# Side-chain changes in a minibinder against a YCII-related protein

The binder covered a mixed patch on a YCII-related protein: acidic loops, strands bearing a leucine and a methionine, and a helix end carrying a tryptophan and glutamines.

Target sequence: MSRGEVRTVGIPDRNVSARGLVRAPWLNVGMQTFAITYVYSEDTAALDEHRPAHRAYLSALAASGSLLASGPVRQEDMTGALIIVQAPHAGAAIALLEGDPFWQQGLVLDRAVVEWNIVIGAWAETE

Starting binder, 63 residues: DFFTREEIRELAREVFEEEGIKINERLVEELAEKFGRVRATPKNRRQIRRLMRRRIRRWAAEQ

The predicted pose of the binder on its target:
Amino acid sequence: MSRGEVRTVGIPDRNVSARGLVRAPWLNVGMQTFAITYVYSEDTAALDEHRPAHRAYLSALAASGSLLASGPVRQEDMTGALIIVQAPHAGAAIALLEGDPFWQQGLVLDRAVVEWNIVIGAWAETE
Amino acid sequence: DFFTREEIRELAREVFEEEGIKINERLVEELAEKFGRVRATPKNRRQIRRLMRRRIRRWAAEQ
Repeated sequence: MSRGEVRTVGIPDRNVSARGLVRAPWLNVGMQTFAITYVYSEDTAALDEHRPAHRAYLSALAASGSLLASGPVRQEDMTGALIIVQAPHAGAAIALLEGDPFWQQGLVLDRAVVEWNIVIGAWAETE
Repeated sequence: DFFTREEIRELAREVFEEEGIKINERLVEELAEKFGRVRATPKNRRQIRRLMRRRIRRWAAEQ
């Protein structure tokens, strides 16, 4: 019996357990998960100039639920990003990111998109 | 201020020639589509050529 803080069902309430039984809380019906990788220009001054707006753009996508995760990666002698989004198909996933100032300024030299079926892990569904 | 598609094609053909590899026009078009949204600066040109070289060498090794 929850006593104060959690005297209620609030603590362990329905929270994750109910959602975990059916699907990951962030997955939407009819949507797929995509992993998008970027290779950035080595023009660090231009990247630094646009980075605040770039981060604001991605943060807005995260707040709306479209972007699940984003972060810098390093690969050999290049820097880039891995960005995880939800969209109905790959074209829509790509379009979500085309408002990104890094993309609009031509600072993304290469990108790849793959549909990612999450089978194992905290984000996976047990169906 | 972005590279044109034709500029990227020419860059790709130059890299094929520099590598001594017979030009494959399908791959030239693939590269043109890939790099067609890059700001045209000397630094980006150098980086694109490096990426093209890696891709072309990998393709040639697969032939």

All structures and outcomes here were computed, and none was tested at the bench. Each variant was built on the best design so far, called the template, and compared with it.

## F2L

F2L was predicted to reduce affinity. In the template, this loop phenylalanine lay against target Q105 and G106. The variant could not be placed reliably, but leucine may cover that stretch less well than a flat ring.

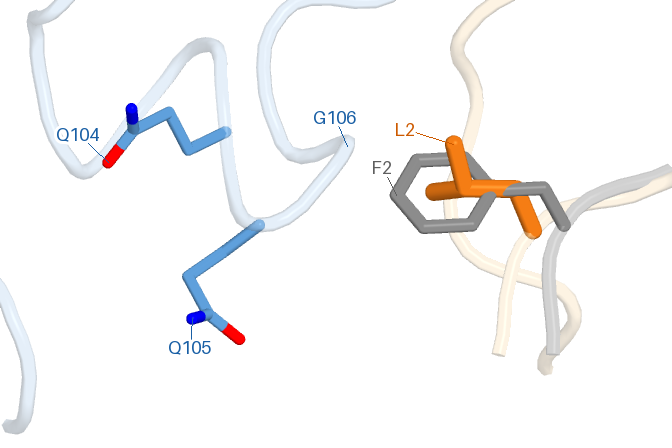
F2L near target Q104, Q105 and G106, with the old side chain gray, the new one orange and target residues blue. Throughout, dashed lines are the polar contacts of just the one model drawn; some don't hold up in repeat predictions, and the text doesn't count them.

## F35Y

F35Y in helix 2 had a neutral influence on predicted binding. Both rings rested against target L109, so the added hydroxyl apparently left this hydrophobic contact undisturbed.

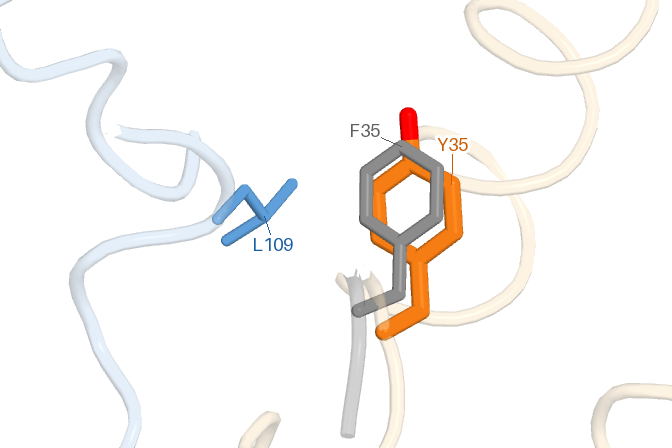
F35Y beside target L109.

## K43D

Given K43D, the binder was expected to bind worse. The helix 3 lysine had leaned on target E42 and D43. No dependable model of the variant emerged, though repulsion between the new aspartate and those acids is a plausible cause.

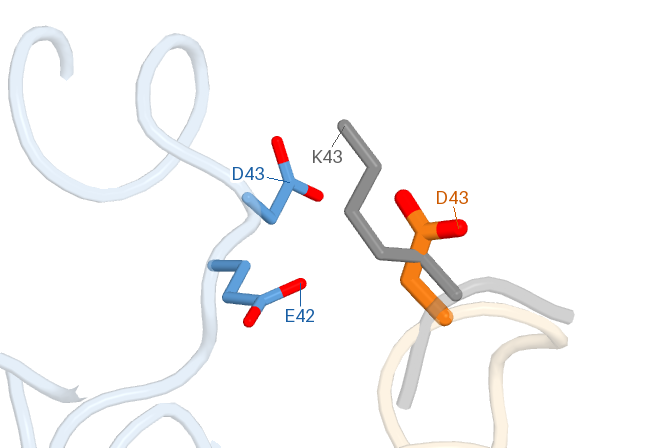
K43D beside target E42 and D43.

## R39Y and N44F

With R39Y and N44F, the modelled binder held the target far less firmly. Loop residue R39 had hydrogen-bonded to target Q105 and, backbone to backbone, to G106, while N44 in helix 3 bonded to target S41. Bulky rings may fit these polar sites poorly, but the variant's placement was uncertain and neither change was isolated.

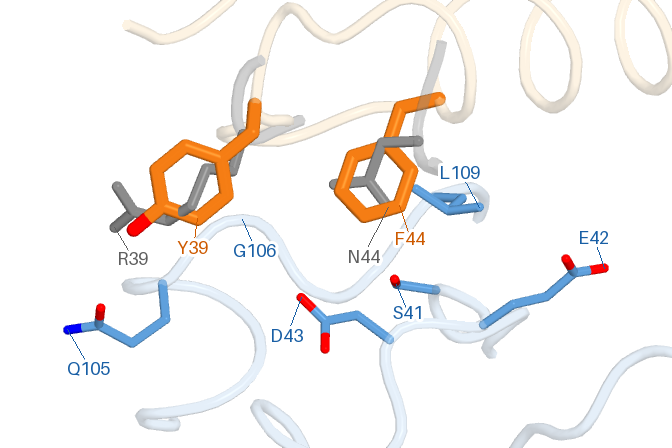
R39Y and N44F with target S41, E42, D43, Q105, G106 and L109.

## V38A and N44I

Consider V38A with N44I, which worsened predicted binding and left the binder's position unresolved. Alanine offers target L109 less surface than the loop valine did, and isoleucine's side chain cannot hydrogen-bond to target S41. Either loss could have been responsible.

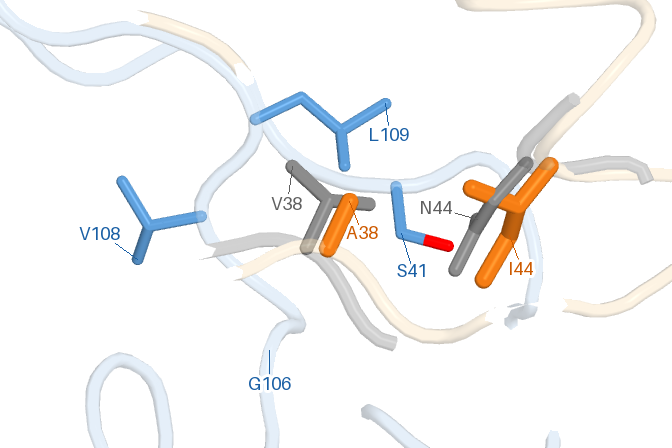
V38A and N44I with target S41, G106, V108 and L109.

## K34R

K34R was predicted to preserve affinity. Arginine kept the salt bridge from helix 2 to target D110, suggesting that either positive side chain would serve. Binder F35 also reached D110, but the template stayed unchanged.

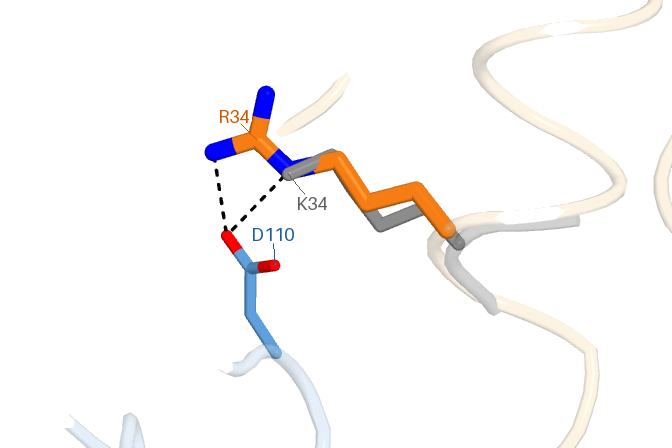
K34R beside target D110.

## R37N

R37N strongly favored binding in the predictions. The loop arginine had simply rested against target W103, whereas asparagine kept that contact and added a hydrogen bond to the W103 backbone. Its short amide probably suited the distance, outweighing lost contacts between binder K43 and target E42 and between binder L51 and target L109. This variant became the template.

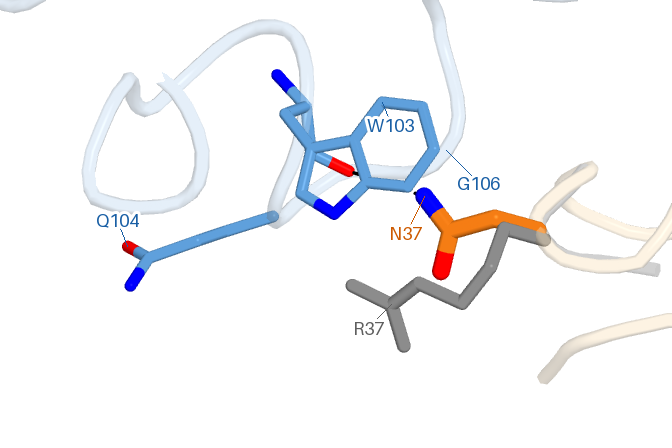
R37N near target W103, Q104 and G106.

## K34R and R55M

Given K34R and R55M, the binder was expected to bind better, and both were carried forward. Position 34 kept its salt bridge to target D110. In helix 3, R55 had made no lasting contact, and methionine only grazed D110. The earlier neutral K34R result hints at R55M, but it came from another template, and these contacts hardly explain the gain.

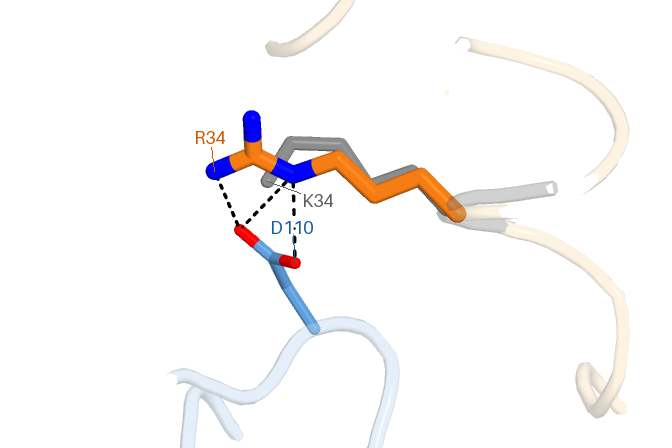
K34R beside target D110.

## R39Y and L51D

With R39Y and L51D, the modelled hold was far weaker, and no trustworthy arrangement was found. Tyrosine replaced an arginine that hydrogen-bonded to both the backbone and side chain of target Q105. Aspartate put a negative charge in helix 3, where leucine had brushed target M78. Both looked unfavorable, and their effects could not be separated.

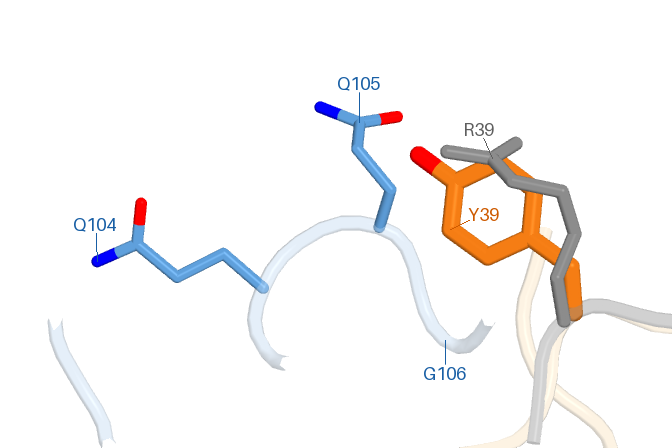
R39Y near target Q104, Q105 and G106, with the variant laid onto the earlier design's pose.

## R50K

Consider R50K in helix 3, which left predicted binding about the same. Arginine had formed salt bridges with target E42 and D77, and lysine kept only the latter. New contacts, from the lysine to target M78 and from binder N44 to target L109, may have compensated. The template kept R50.

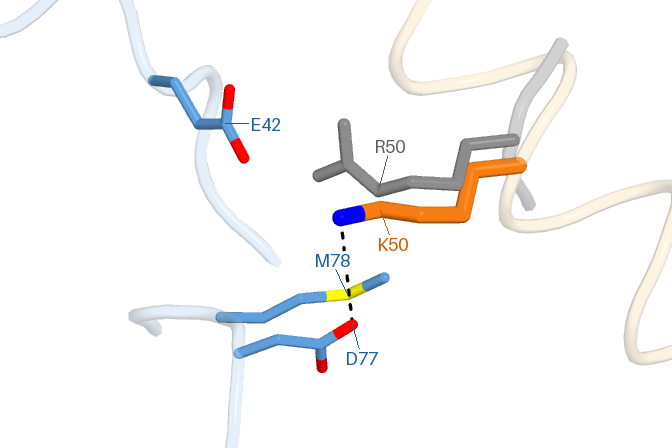
R50K among target E42, D77 and M78.

## A40K and R50K

A40K with R50K was predicted to preserve affinity, and neither was kept. K50 again traded target E42 for M78. Loop position 40 made no persistent contact as alanine or lysine, which fits A40K adding nothing evident.

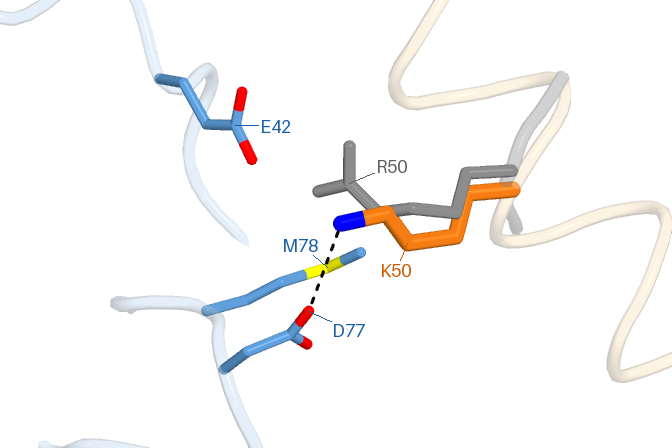
R50K among target E42, D77 and M78.

## Q47S and I48L

Q47S and I48L in helix 3 were together neutral for predicted binding and were not adopted. Glutamine had hydrogen-bonded to the backbone of target Y40 and E42 and lain against S41, E42 and L109, while serine just bonded to E42. Position 48 skimmed L109 either way. Binder N44 and L51 gained contact with L109, perhaps offsetting the loss.

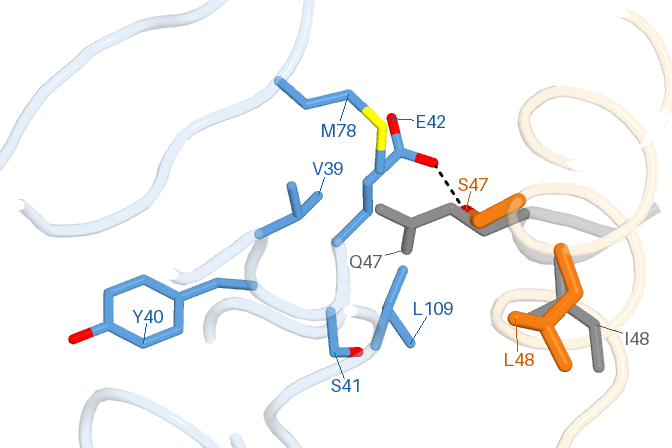
Q47S and I48L with target V39, Y40, S41, E42, M78 and L109.

## R39E and R54N

Given R39E and R54N, the binder was expected to bind worse. Glutamate kept the backbone bond to target G106 but lost the bonds to Q105. In helix 3, asparagine gave up arginine's salt bridge to target D77 and its contact with M78, and binder R50 lost D77 too. Either change could have mattered, since both removed positive charge facing an acidic surface.

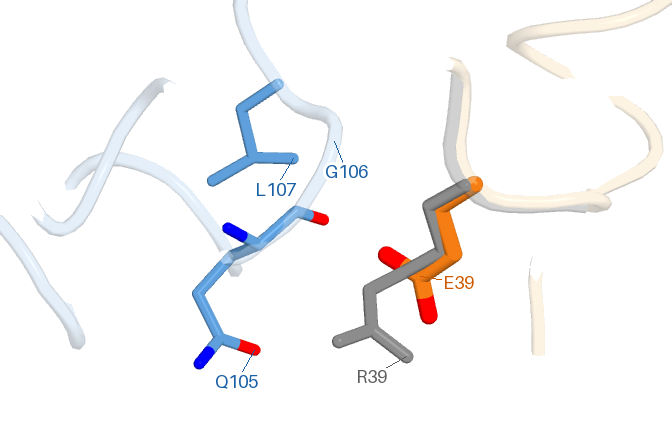
R39E near target Q105, G106 and L107.

## G36S

With G36S, the modelled binder held on about as firmly, and the template kept glycine. Neither loop residue engaged the target consistently. Binder R34 lost some contact with target D110 but retained its salt bridge.

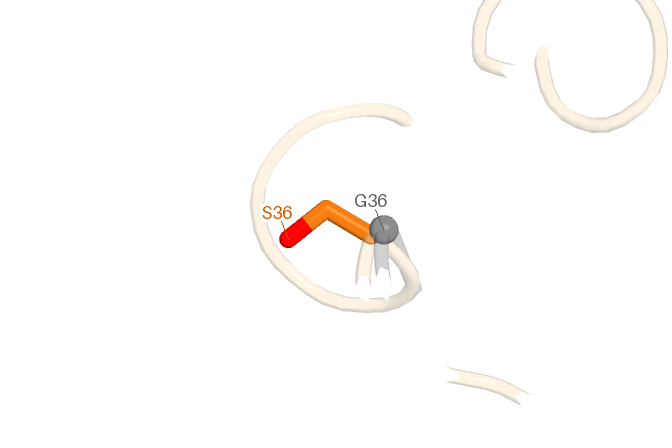
G36S, with no target residue close enough to be drawn.

## R34K and Q47N

Consider R34K with Q47N, which greatly worsened predicted binding. Lysine still paired with target D110. Asparagine bonded to target E42 and touched M78 and L109, but lost Y40 and S41, while binder N44 and L51 gained L109. The earlier neutral swap at position 34 casts suspicion on Q47N. However, the serine variant also lost Y40 and S41 and was tolerated, so the contacts do not explain the size of the drop.

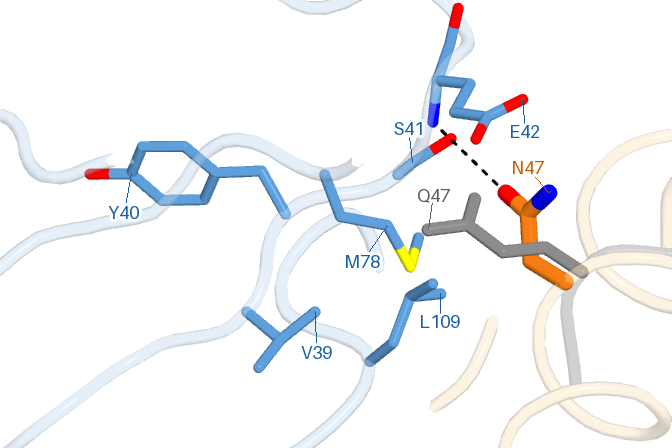
Q47N among target V39, Y40, S41, E42, M78 and L109.

## E17R and I48L

E17R with I48L was predicted to enhance affinity, and both entered the template. Leucine now sat properly against target L109, as did binder L51, although binder R34 lost some contact with target D110 and R50 lost its bridge to target D77. Position 17 in helix 1 had no stable contact before or after. Better hydrophobic packing or a more positive charge could have helped, but neither change was tested alone.

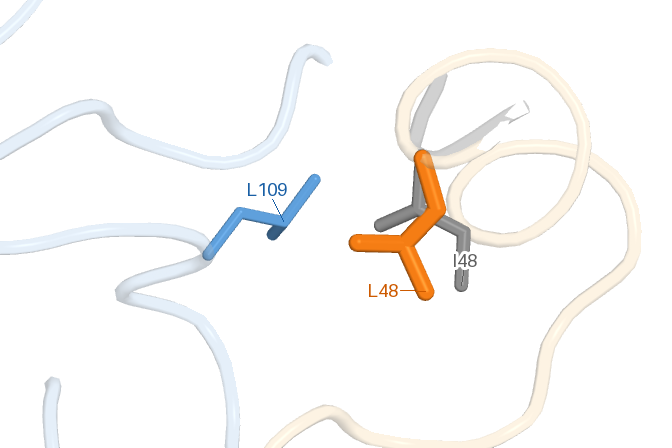
I48L beside target L109.

## A40K and R49K

A40K and R49K had a neutral influence on predicted binding and were not kept. Neither the loop position nor the helix 3 position held a target contact before or after. Binder F35 lost its contact with target L109 at no evident cost.

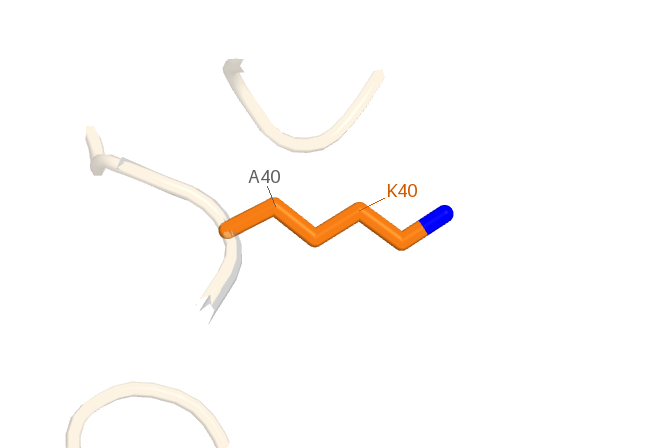
A40K, with no target residue close enough to be drawn.

## What this target wants from a binder

The best design carried E17R, K34R, R37N, I48L and R55M. It was predicted to bind far better than the starting binder, with a confidently modelled interface.

Final sequence: DFFTREEIRELAREVFREEGIKINERLVEELAERFGNVRATPKNRRQLRRLMRRMIRRWAAEQ

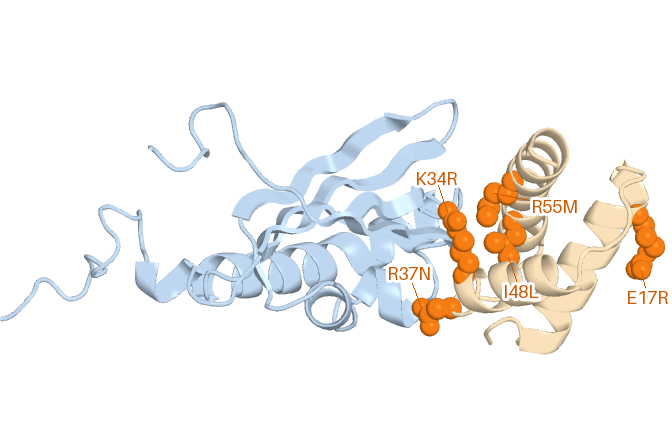
The final complex, with the target pale blue, the binder pale orange and side chains that differ from the start as orange spheres.

The predictions most clearly favored asparagine at binder position 37, bonding to the backbone of target W103. Nearby, they favored phenylalanine over leucine at position 2 and supported keeping R39 against target Q105 and G106, though R39 was only changed in pairs.

Around target L109 and M78, the favored design placed hydrophobic F35, V38, L48 and L51, with tyrosine tolerated at position 35. Polar N44 and Q47 supplied hydrogen bonds along target Y40 to E42. The target's acids were met by positive side chains: K43 by E42 and D43, R54 by E76, and lysine or arginine at positions 34 and 50, which paired with D110 and with E42 or D77, respectively.

The predictions argued against an acid at position 43. On the weaker evidence of paired changes, they also disfavored tyrosine or glutamate at 39, hydrophobic residues at 44, alanine at 38, aspartate at 51 and asparagine at 47 or 54.